# Editing an antibody Fv against elephant chromosome 7 open reading frame 50

The most distinctive residue of this site is a proline set within a helix, its ring offering a small nonpolar surface among acidic side chains, leucines and glutamines. It belongs to chromosome 7 open reading frame 50 from the elephant family, and the sequence used may be just one domain of that protein. All structures and all changes in binding described here came from computation, not experiment.

Target: APSLSPGEQRTLERKLKKERKKEEKQRLREAGSQPAPQTPATPTPVPSGATLALDYLCSWAQKHQDWKFQKTRQTWLLVNMYDSDKVPDEHFPTLLAYLEGLKGQARELTVQKAEARMQALDEAGAGNPDPLLLGQVQRVRQVLQLLS

Starting Fv: VH: DVQLQESGPSLVKPSQTLSLTCSVTGDSISGGWWSWIRKFPGNRLEYMGYVFSSRRTEYNPSLKSRISITRDTSKNQYYLDLNSVTTEDTATYYCANGLLQYWGQGTLVTVSA VL: DIVLTQSPATLSVTPGNSVSLSCRASQSIYLNLHWYQQKSHESPRLLIKFARTLESGIPSRFSGSGSGTDFTLSINSVETEDFGMYFCQQRKNVLWTFGGGTKLEIK

This is the structural model for those sequences.
Amino acid sequence: APSLSPGEQRTLERKLKKERKKEEKQRLREAGSQPAPQTPATPTPVPSGATLALDYLCSWAQKHQDWKFQKTRQTWLLVNMYDSDKVPDEHFPTLLAYLEGLKGQARELTVQKAEARMQALDEAGAGNPDPLLLGQVQRVRQVLQLLS
Amino acid sequence: DVQLQESGPSLVKPSQTLSLTCSVTGDSISGGWWSWIRKFPGNRLEYMGYVFSSRRTEYNPSLKSRISITRDTSKNQYYLDLNSVTTEDTATYYCANGLLQYWGQGTLVTVSA
Amino acid sequence: DIVLTQSPATLSVTPGNSVSLSCRASQSIYLNLHWYQQKSHESPRLLIKFARTLESGIPSRFSGSGSGTDFTLSINSVETEDFGMYFCQQRKNVLWTFGGGTKLEIK
Repeated sequence: APSLSPGEQRTLERKLKKERKKEEKQRLREAGSQPAPQTPATPTPVPSGATLALDYLCSWAQKHQDWKFQKTRQTWLLVNMYDSDKVPDEHFPTLLAYLEGLKGQARELTVQKAEARMQALDEAGAGNPDPLLLGQVQRVRQVLQLLS
Repeated sequence: DVQLQESGPSLVKPSQTLSLTCSVTGDSISGGWWSWIRKFPGNRLEYMGYVFSSRRTEYNPSLKSRISITRDTSKNQYYLDLNSVTTEDTATYYCANGLLQYWGQGTLVTVSA
Repeated sequence: DIVLTQSPATLSVTPGNSVSLSCRASQSIYLNLHWYQQKSHESPRLLIKFARTLESGIPSRFSGSGSGTDFTLSINSVETEDFGMYFCQQRKNVLWTFGGGTKLEIK
């Protein structure tokens, strides 16, 4: 399969960076507004990027007739999939099933980034691995096994 | 289409090294993951380990002191070496790709004096 | 290690009837469960991946269900070519393990 061109790579990276900035800003707002218990009359909160992406994934898995591809949701999943706080373990196998259908540039870039992350995690975990690092290693391994 | 074929001795004496070759056609082993699995008498399957395209390996902990999985991309082959075998290593040995979608036909290796 | 327990050990069925095979995991593996068929003198063949997803080329009479610790492989209207061994496999952690198998045989 063809790999991403340098221009395509830069475009994807900019979009991923933009999404991470948006998510970080939202998390900071949410942390700063921590939390008296909500009263019943409170307006419905705006769904987080995490909520929207996980709903996207679950709707895909359930084969809802209204499901359609959304690049923003896919990009969020690809950026955050190694973080179990953002993509919980119960949803990760569903994400793997979703990733199997990746084609072209998105698939190749995903493999490329997973290989780089595996190498970085190997270097960081030499000696005595942190349990959190072990969880990330397991996820990266699963992605590489699936897509390679 | 990908095809895998095991080759090597069918009889190995205890304490020796069991050495098997997997020849791959229809795909290059320079990418992906390449596995060894064995099936004991009584139908018990055991995943033995793999070698990744970067030469990274992961082995079943029960075998880790005795197993080596290596590759030769110029021959498009990868290998299993299992040291210090006993009769308990008698099994049918399979090679397979990383997601175990494509398997060799298997080769029975008997360990006996 | 994650232990997978398959039941029953042997299941006898008349062709045309439907069957269900069970696989139970010793801890939650979410959807990290895969099903294989192995007929006599053949290599294992992948049937179902991620508990519920049918592998390409596998007849639609096969289906998988379950999550967490309890999983089922169902065969609707068993055909004569379906007899053989069935294994489940988990891929949650680095050490992949298989169940002990269920033999599906003609009644």

Numbering runs sequentially along each chain and follows no antibody scheme. Binder residues carry a VH or VL label, and unlabelled residues, such as that proline, Pro93, are the target's. Each variant was built on and compared with the baseline, meaning the best design up to that point.

## 1. VL Y30D/L31P

VL Y30D/L31P, in CDR-L1, sharply reduced predicted binding, and the variant could not be placed reliably. VL Tyr30 had rested against Asp89, Glu90 and Pro93, and VL Leu31 against Pro93. Aspartate probably met repulsion from the acidic pair, while proline may have distorted the loop, but the effects were not separated.

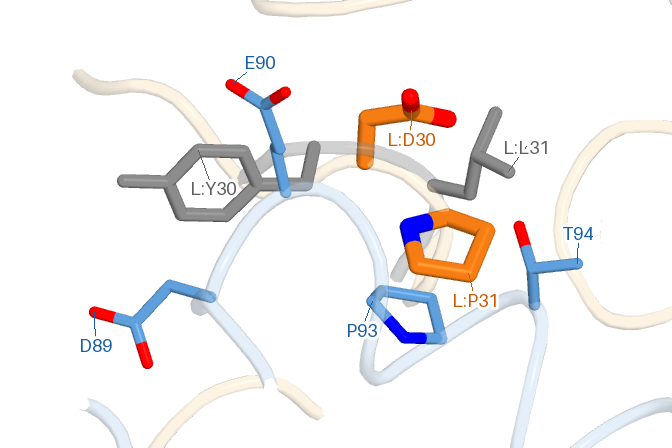
VL Y30D/L31P laid onto the baseline pose near Asp89, Glu90, Pro93 and Thr94, with old side chains gray, new ones orange and target residues blue. Each close-up shows one of several predicted models, with close polar atoms joined by dashes; the description keeps to bonds found in a majority of the models.

## 2. VH R56L and VL K49R

Predicted binding fell steeply with VH R56L/VL K49R, leaving no trustworthy pose. VH Arg56 in CDR-H2 had lain against Met118 and formed a salt bridge with Asp122, while framework VL Lys49 had paired with Glu100. Leucine cannot make a salt bridge and arginine reshapes one, so either edit could have contributed.

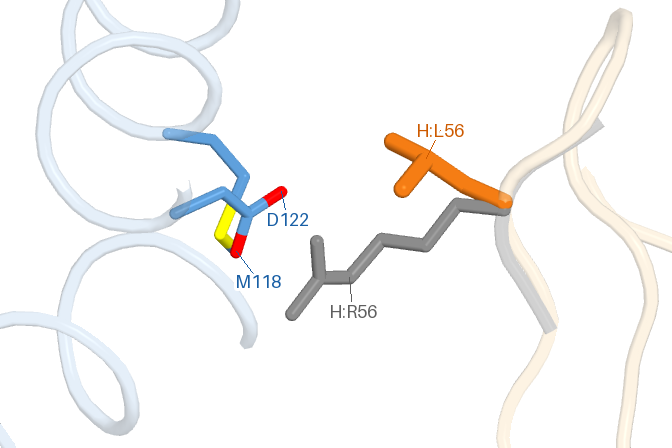
VH R56L superimposed on the baseline pose, with Met118 and Asp122.

## 3. VH R56V

VH R56V alone greatly reduced predicted binding, and its placement was uncertain. Arginine offers a long hydrocarbon stem for Met118 and a positive tip for Asp122. Short, neutral valine presumably lacked both the reach and the charge.

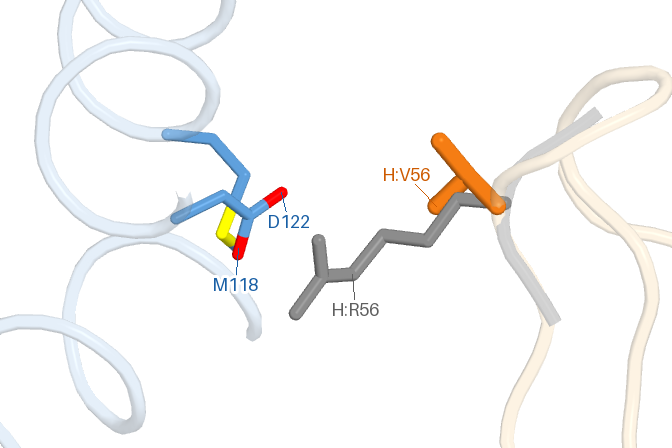
VH R56V laid onto the baseline pose beside Met118 and Asp122.

## 4. VH Y50I

With VH Y50I in CDR-H2, predicted binding was much reduced and no dependable pose emerged. VH Tyr50 had only grazed Arg141 and Gln145, so its contacts do not explain so large a loss. It may have supported neighbouring binder side chains.

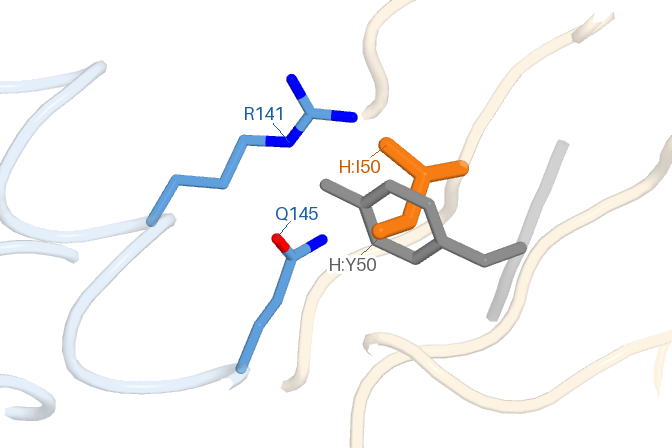
VH Y50I with Arg141 and Gln145.

## 5. VL F50L

The CDR-L2 edit VL F50L caused a large drop in predicted binding. VL Phe50 had covered a nonpolar patch formed by Leu96, Ala97 and Leu146, whereas the variant had no convincing pose. Leucine is also hydrophobic, which suggests that the ring's size or flat shape mattered.

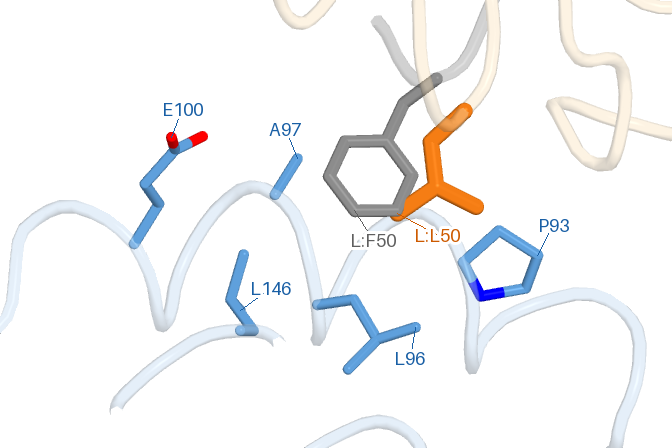
VL F50L among Pro93, Leu96, Ala97, Glu100 and Leu146.

## 6. VH R56N and VL N32L

VH R56N/VL N32L left predicted binding far below the baseline, with the pose unresolved. Asparagine could not replace the salt bridge from VH Arg56 to Asp122, a likely cost given the valine result. However, VL Asn32, which had touched Pro93 from CDR-L1, changed too, so its share is unknown.

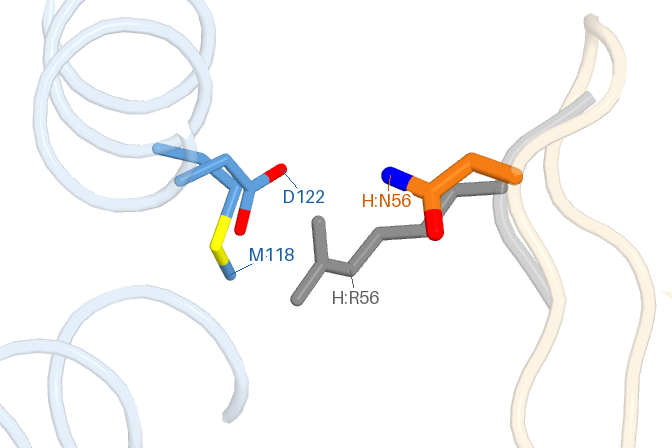
VH R56N overlaid on the baseline pose, with Met118 and Asp122.

## 7. VL F50S

Predicted binding was heavily reduced by VL F50S, and the complex could not be modelled with confidence. Small, polar serine would leave Leu96, Ala97 and Leu146 largely uncovered. Together with the leucine result, this pointed to a need for a broad nonpolar face.

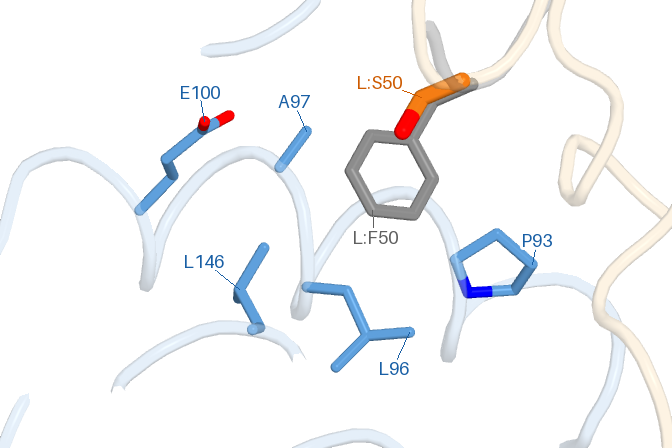
VL F50S laid onto the baseline pose near Pro93, Leu96, Ala97, Glu100 and Leu146.

## 8. VL K49E

VL K49E severely reduced predicted binding and gave no reliable pose. The edit put a negative charge where VL Lys49 had formed its salt bridge with Glu100. Nearby VL Glu55 already sat close to that same target carboxylate, so repulsion is a plausible explanation.

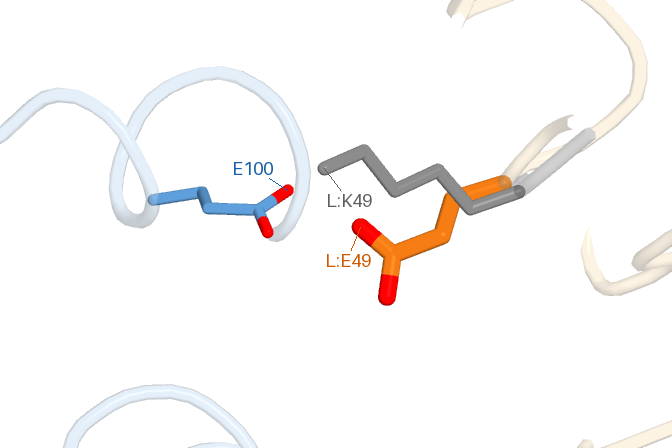
VL K49E with Glu100.

## 9. VL L31I

VL L31I left predicted binding essentially unchanged. Isoleucine kept the contact that VL Leu31 had made with Pro93 and also reached Thr94. A similarly sized aliphatic side chain evidently fitted, but the added contact brought no clear benefit, and the starting design remained the baseline.

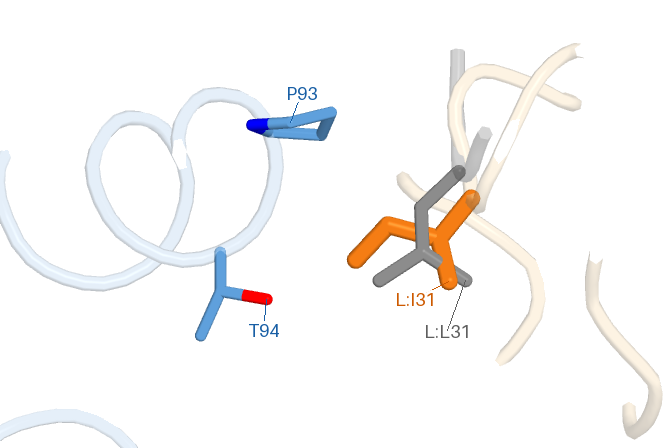
VL L31I beside Pro93 and Thr94.

## 10. VL N32R/N93Y

A large reduction in predicted binding followed VL N32R/N93Y, with no credible placement. VL Asn32 had sat against Pro93, and VL Asn93 in CDR-L3 had just brushed Gln138. Both replacements are much bulkier and may have crowded the interface, though neither was tested alone.

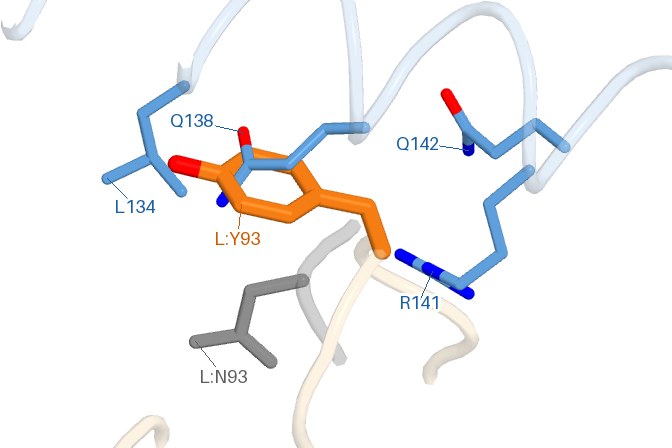
VL N93Y superimposed on the baseline pose, with Leu134, Gln138, Arg141 and Gln142.

## 11. VH F52L

VH F52L, in CDR-H2, reduced predicted binding, clearly though less drastically than the earlier losses. VH Phe52 had leaned on Leu144, and the leucine variant's pose was uncertain. The aromatic ring probably covered that hydrophobic side chain better than a smaller, branched group could.

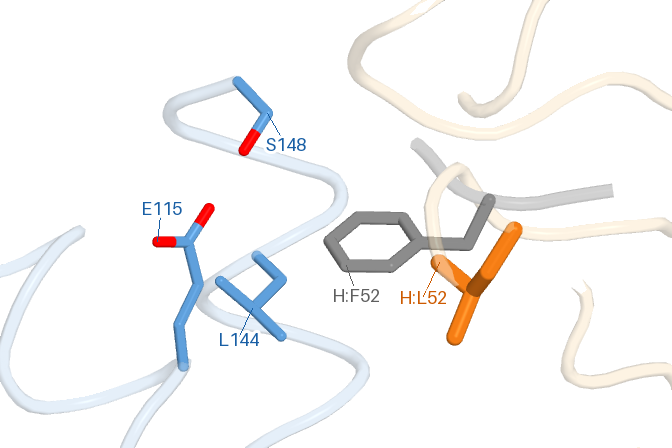
VH F52L with Glu115, Leu144 and Ser148.

## 12. VH F52Q and VL R91L

For VH F52Q/VL R91L, predicted binding dropped a long way and no firm pose was found. Polar glutamine replaced the ring against Leu144. VL Arg91 in CDR-L3 had made a backbone hydrogen bond to Gln142, which leucine could in principle keep, so any harm from that edit may have been indirect. The loss cannot be divided between them.

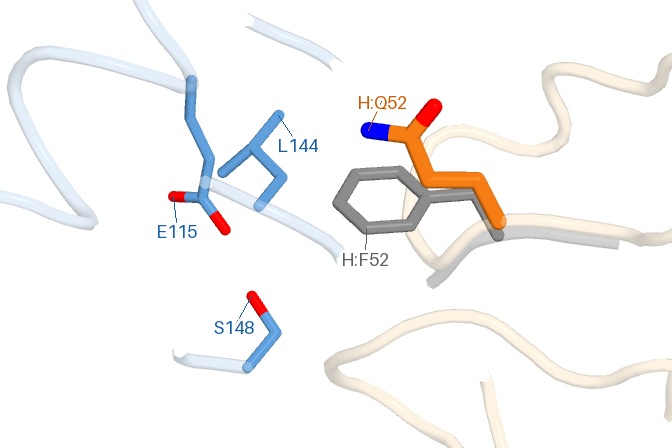
VH F52Q with Glu115, Leu144 and Ser148.

## 13. VH Y50W and VL L31Y

Combining VH Y50W/VL L31Y reduced predicted binding substantially, again without a dependable pose. VH Tyr50 had been in light contact with Arg141 and Gln145, and VL Leu31 had met Pro93. Either larger ring might have been hard to accommodate, and the pairing leaves open which.

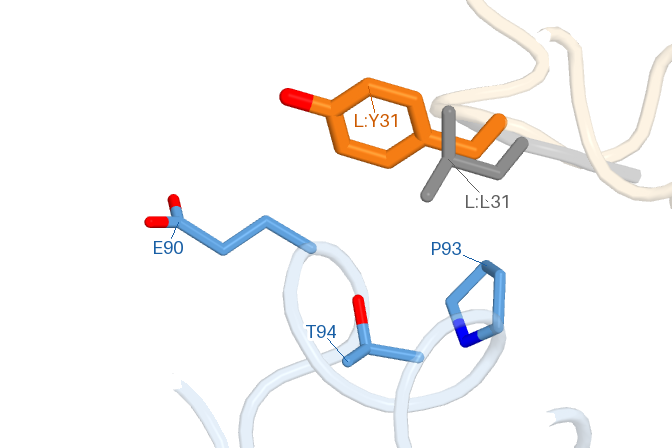
VL L31Y near Glu90, Pro93 and Thr94.

## 14. VL W96F

VL W96F, in CDR-L3, improved predicted binding. Phenylalanine lay against Gln145 just as tryptophan had, and the new contacts appeared around it. VL Arg91 gained a hydrogen bond to the backbone of Gln142, while VL Val94 reached Gln142 and made a backbone hydrogen bond to Gln145. The smaller ring may have let the loop settle closer to the helix. This variant became the baseline.

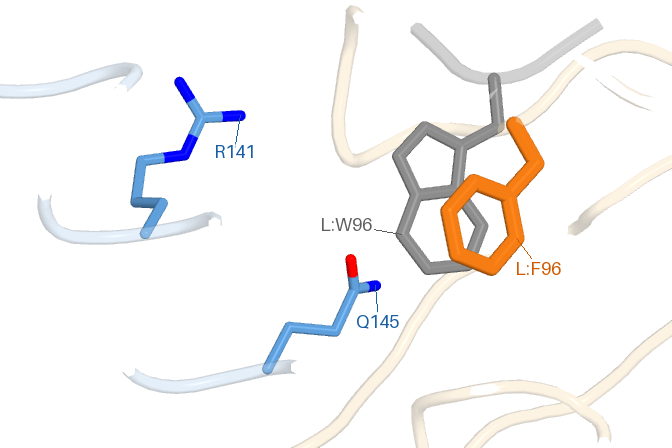
VL W96F with Arg141 and Gln145.

## 15. VH G32K/L99S

Predicted binding improved greatly with VH G32K/L99S. In CDR-H1, VH Lys32 rested against Ser148, which glycine had hardly reached. In CDR-H3, VH Ser99 kept the contact with Leu146 that leucine had made. Elsewhere, VL Asn32 gained a hydrogen bond to Gln142, and VL Lys92 lost its backbone hydrogen bond to that residue.

Lysine's reach may have extended the interface, or serine's small size may have eased the fit, but neither edit can be credited alone. Both joined VL W96F in the new baseline.

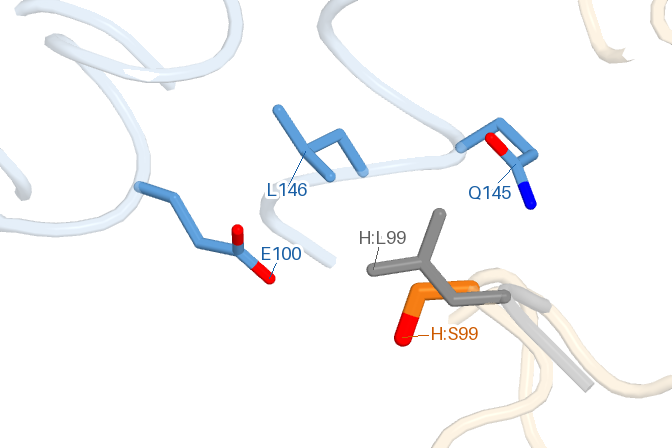
VH L99S with Glu100, Gln145 and Leu146.

## 16. VL N32L/V94T

VL N32L/V94T reduced predicted binding. VL Leu32 kept the contact with Pro93 and added Leu96, but gave up asparagine's hydrogen bond to Gln142. VL Thr94 touched Arg141, Gln142 and Gln145 as valine had, and made a backbone hydrogen bond to Gln145.

Elsewhere, VL Lys92 regained its bond to Gln142, and VL Phe50 traded Pro93 for Glu100. VL Tyr30 lost Asp89 and Glu90, and VH Arg56 came near the like-charged Arg141. These shifts and the lost asparagine bond may have outweighed the gains, though the edits were not separated. The baseline was kept.

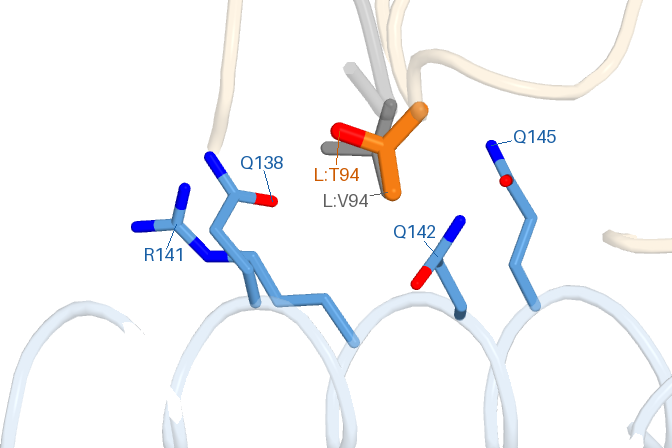
VL V94T with Gln138, Arg141, Gln142 and Gln145.

## The best design and what the target wants

The best design carried VH G32K/L99S and VL W96F. Its predicted binding was much improved over the start, and its interface was modelled with confidence.

Final Fv: VH: DVQLQESGPSLVKPSQTLSLTCSVTGDSISGKWWSWIRKFPGNRLEYMGYVFSSRRTEYNPSLKSRISITRDTSKNQYYLDLNSVTTEDTATYYCANGSLQYWGQGTLVTVSA VL: DIVLTQSPATLSVTPGNSVSLSCRASQSIYLNLHWYQQKSHESPRLLIKFARTLESGIPSRFSGSGSGTDFTLSINSVETEDFGMYFCQQRKNVLFTFGGGTKLEIK

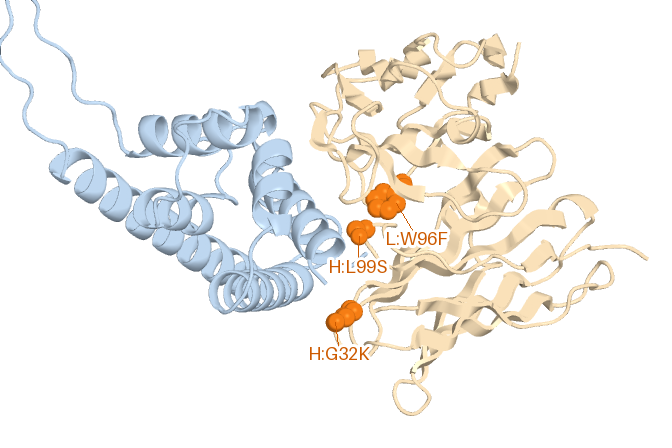
The whole final complex, with the target pale blue, the binder pale orange and side chains that differ from the start as orange spheres.

The predictions favor positive side chains opposite the target's acids, with VH Arg56 at Asp122 and VL Lys49 at Glu100. The final model also paired VH Glu58 with Arg141, though that position was never varied.

On the nonpolar surfaces they favor aromatic rings: VL Phe50 over Pro93, Leu96, Ala97 and Leu146, and VH Phe52 over Met118 and Leu144. Leucine was an inadequate substitute at both. VH Tyr50 was worth keeping despite its light contact, while VL position 31 accepted leucine or isoleucine beside Pro93.

Along the helix bearing Arg141, Gln142 and Gln145, where VH Trp33 and VL Val94 also rested, the predictions favor phenylalanine over tryptophan at VL position 96, and VH Lys32 with VH Ser99 as a pair. On evidence from combined edits only, they also favor keeping VL Tyr30 by the acidic pair and VL Asn32 and VL Arg91 as hydrogen-bond partners for Gln142. The changes to avoid are removing or reversing the salt-bridging charges, shrinking the rings over the hydrophobic patches and, less certainly, adding bulk to CDR-L1.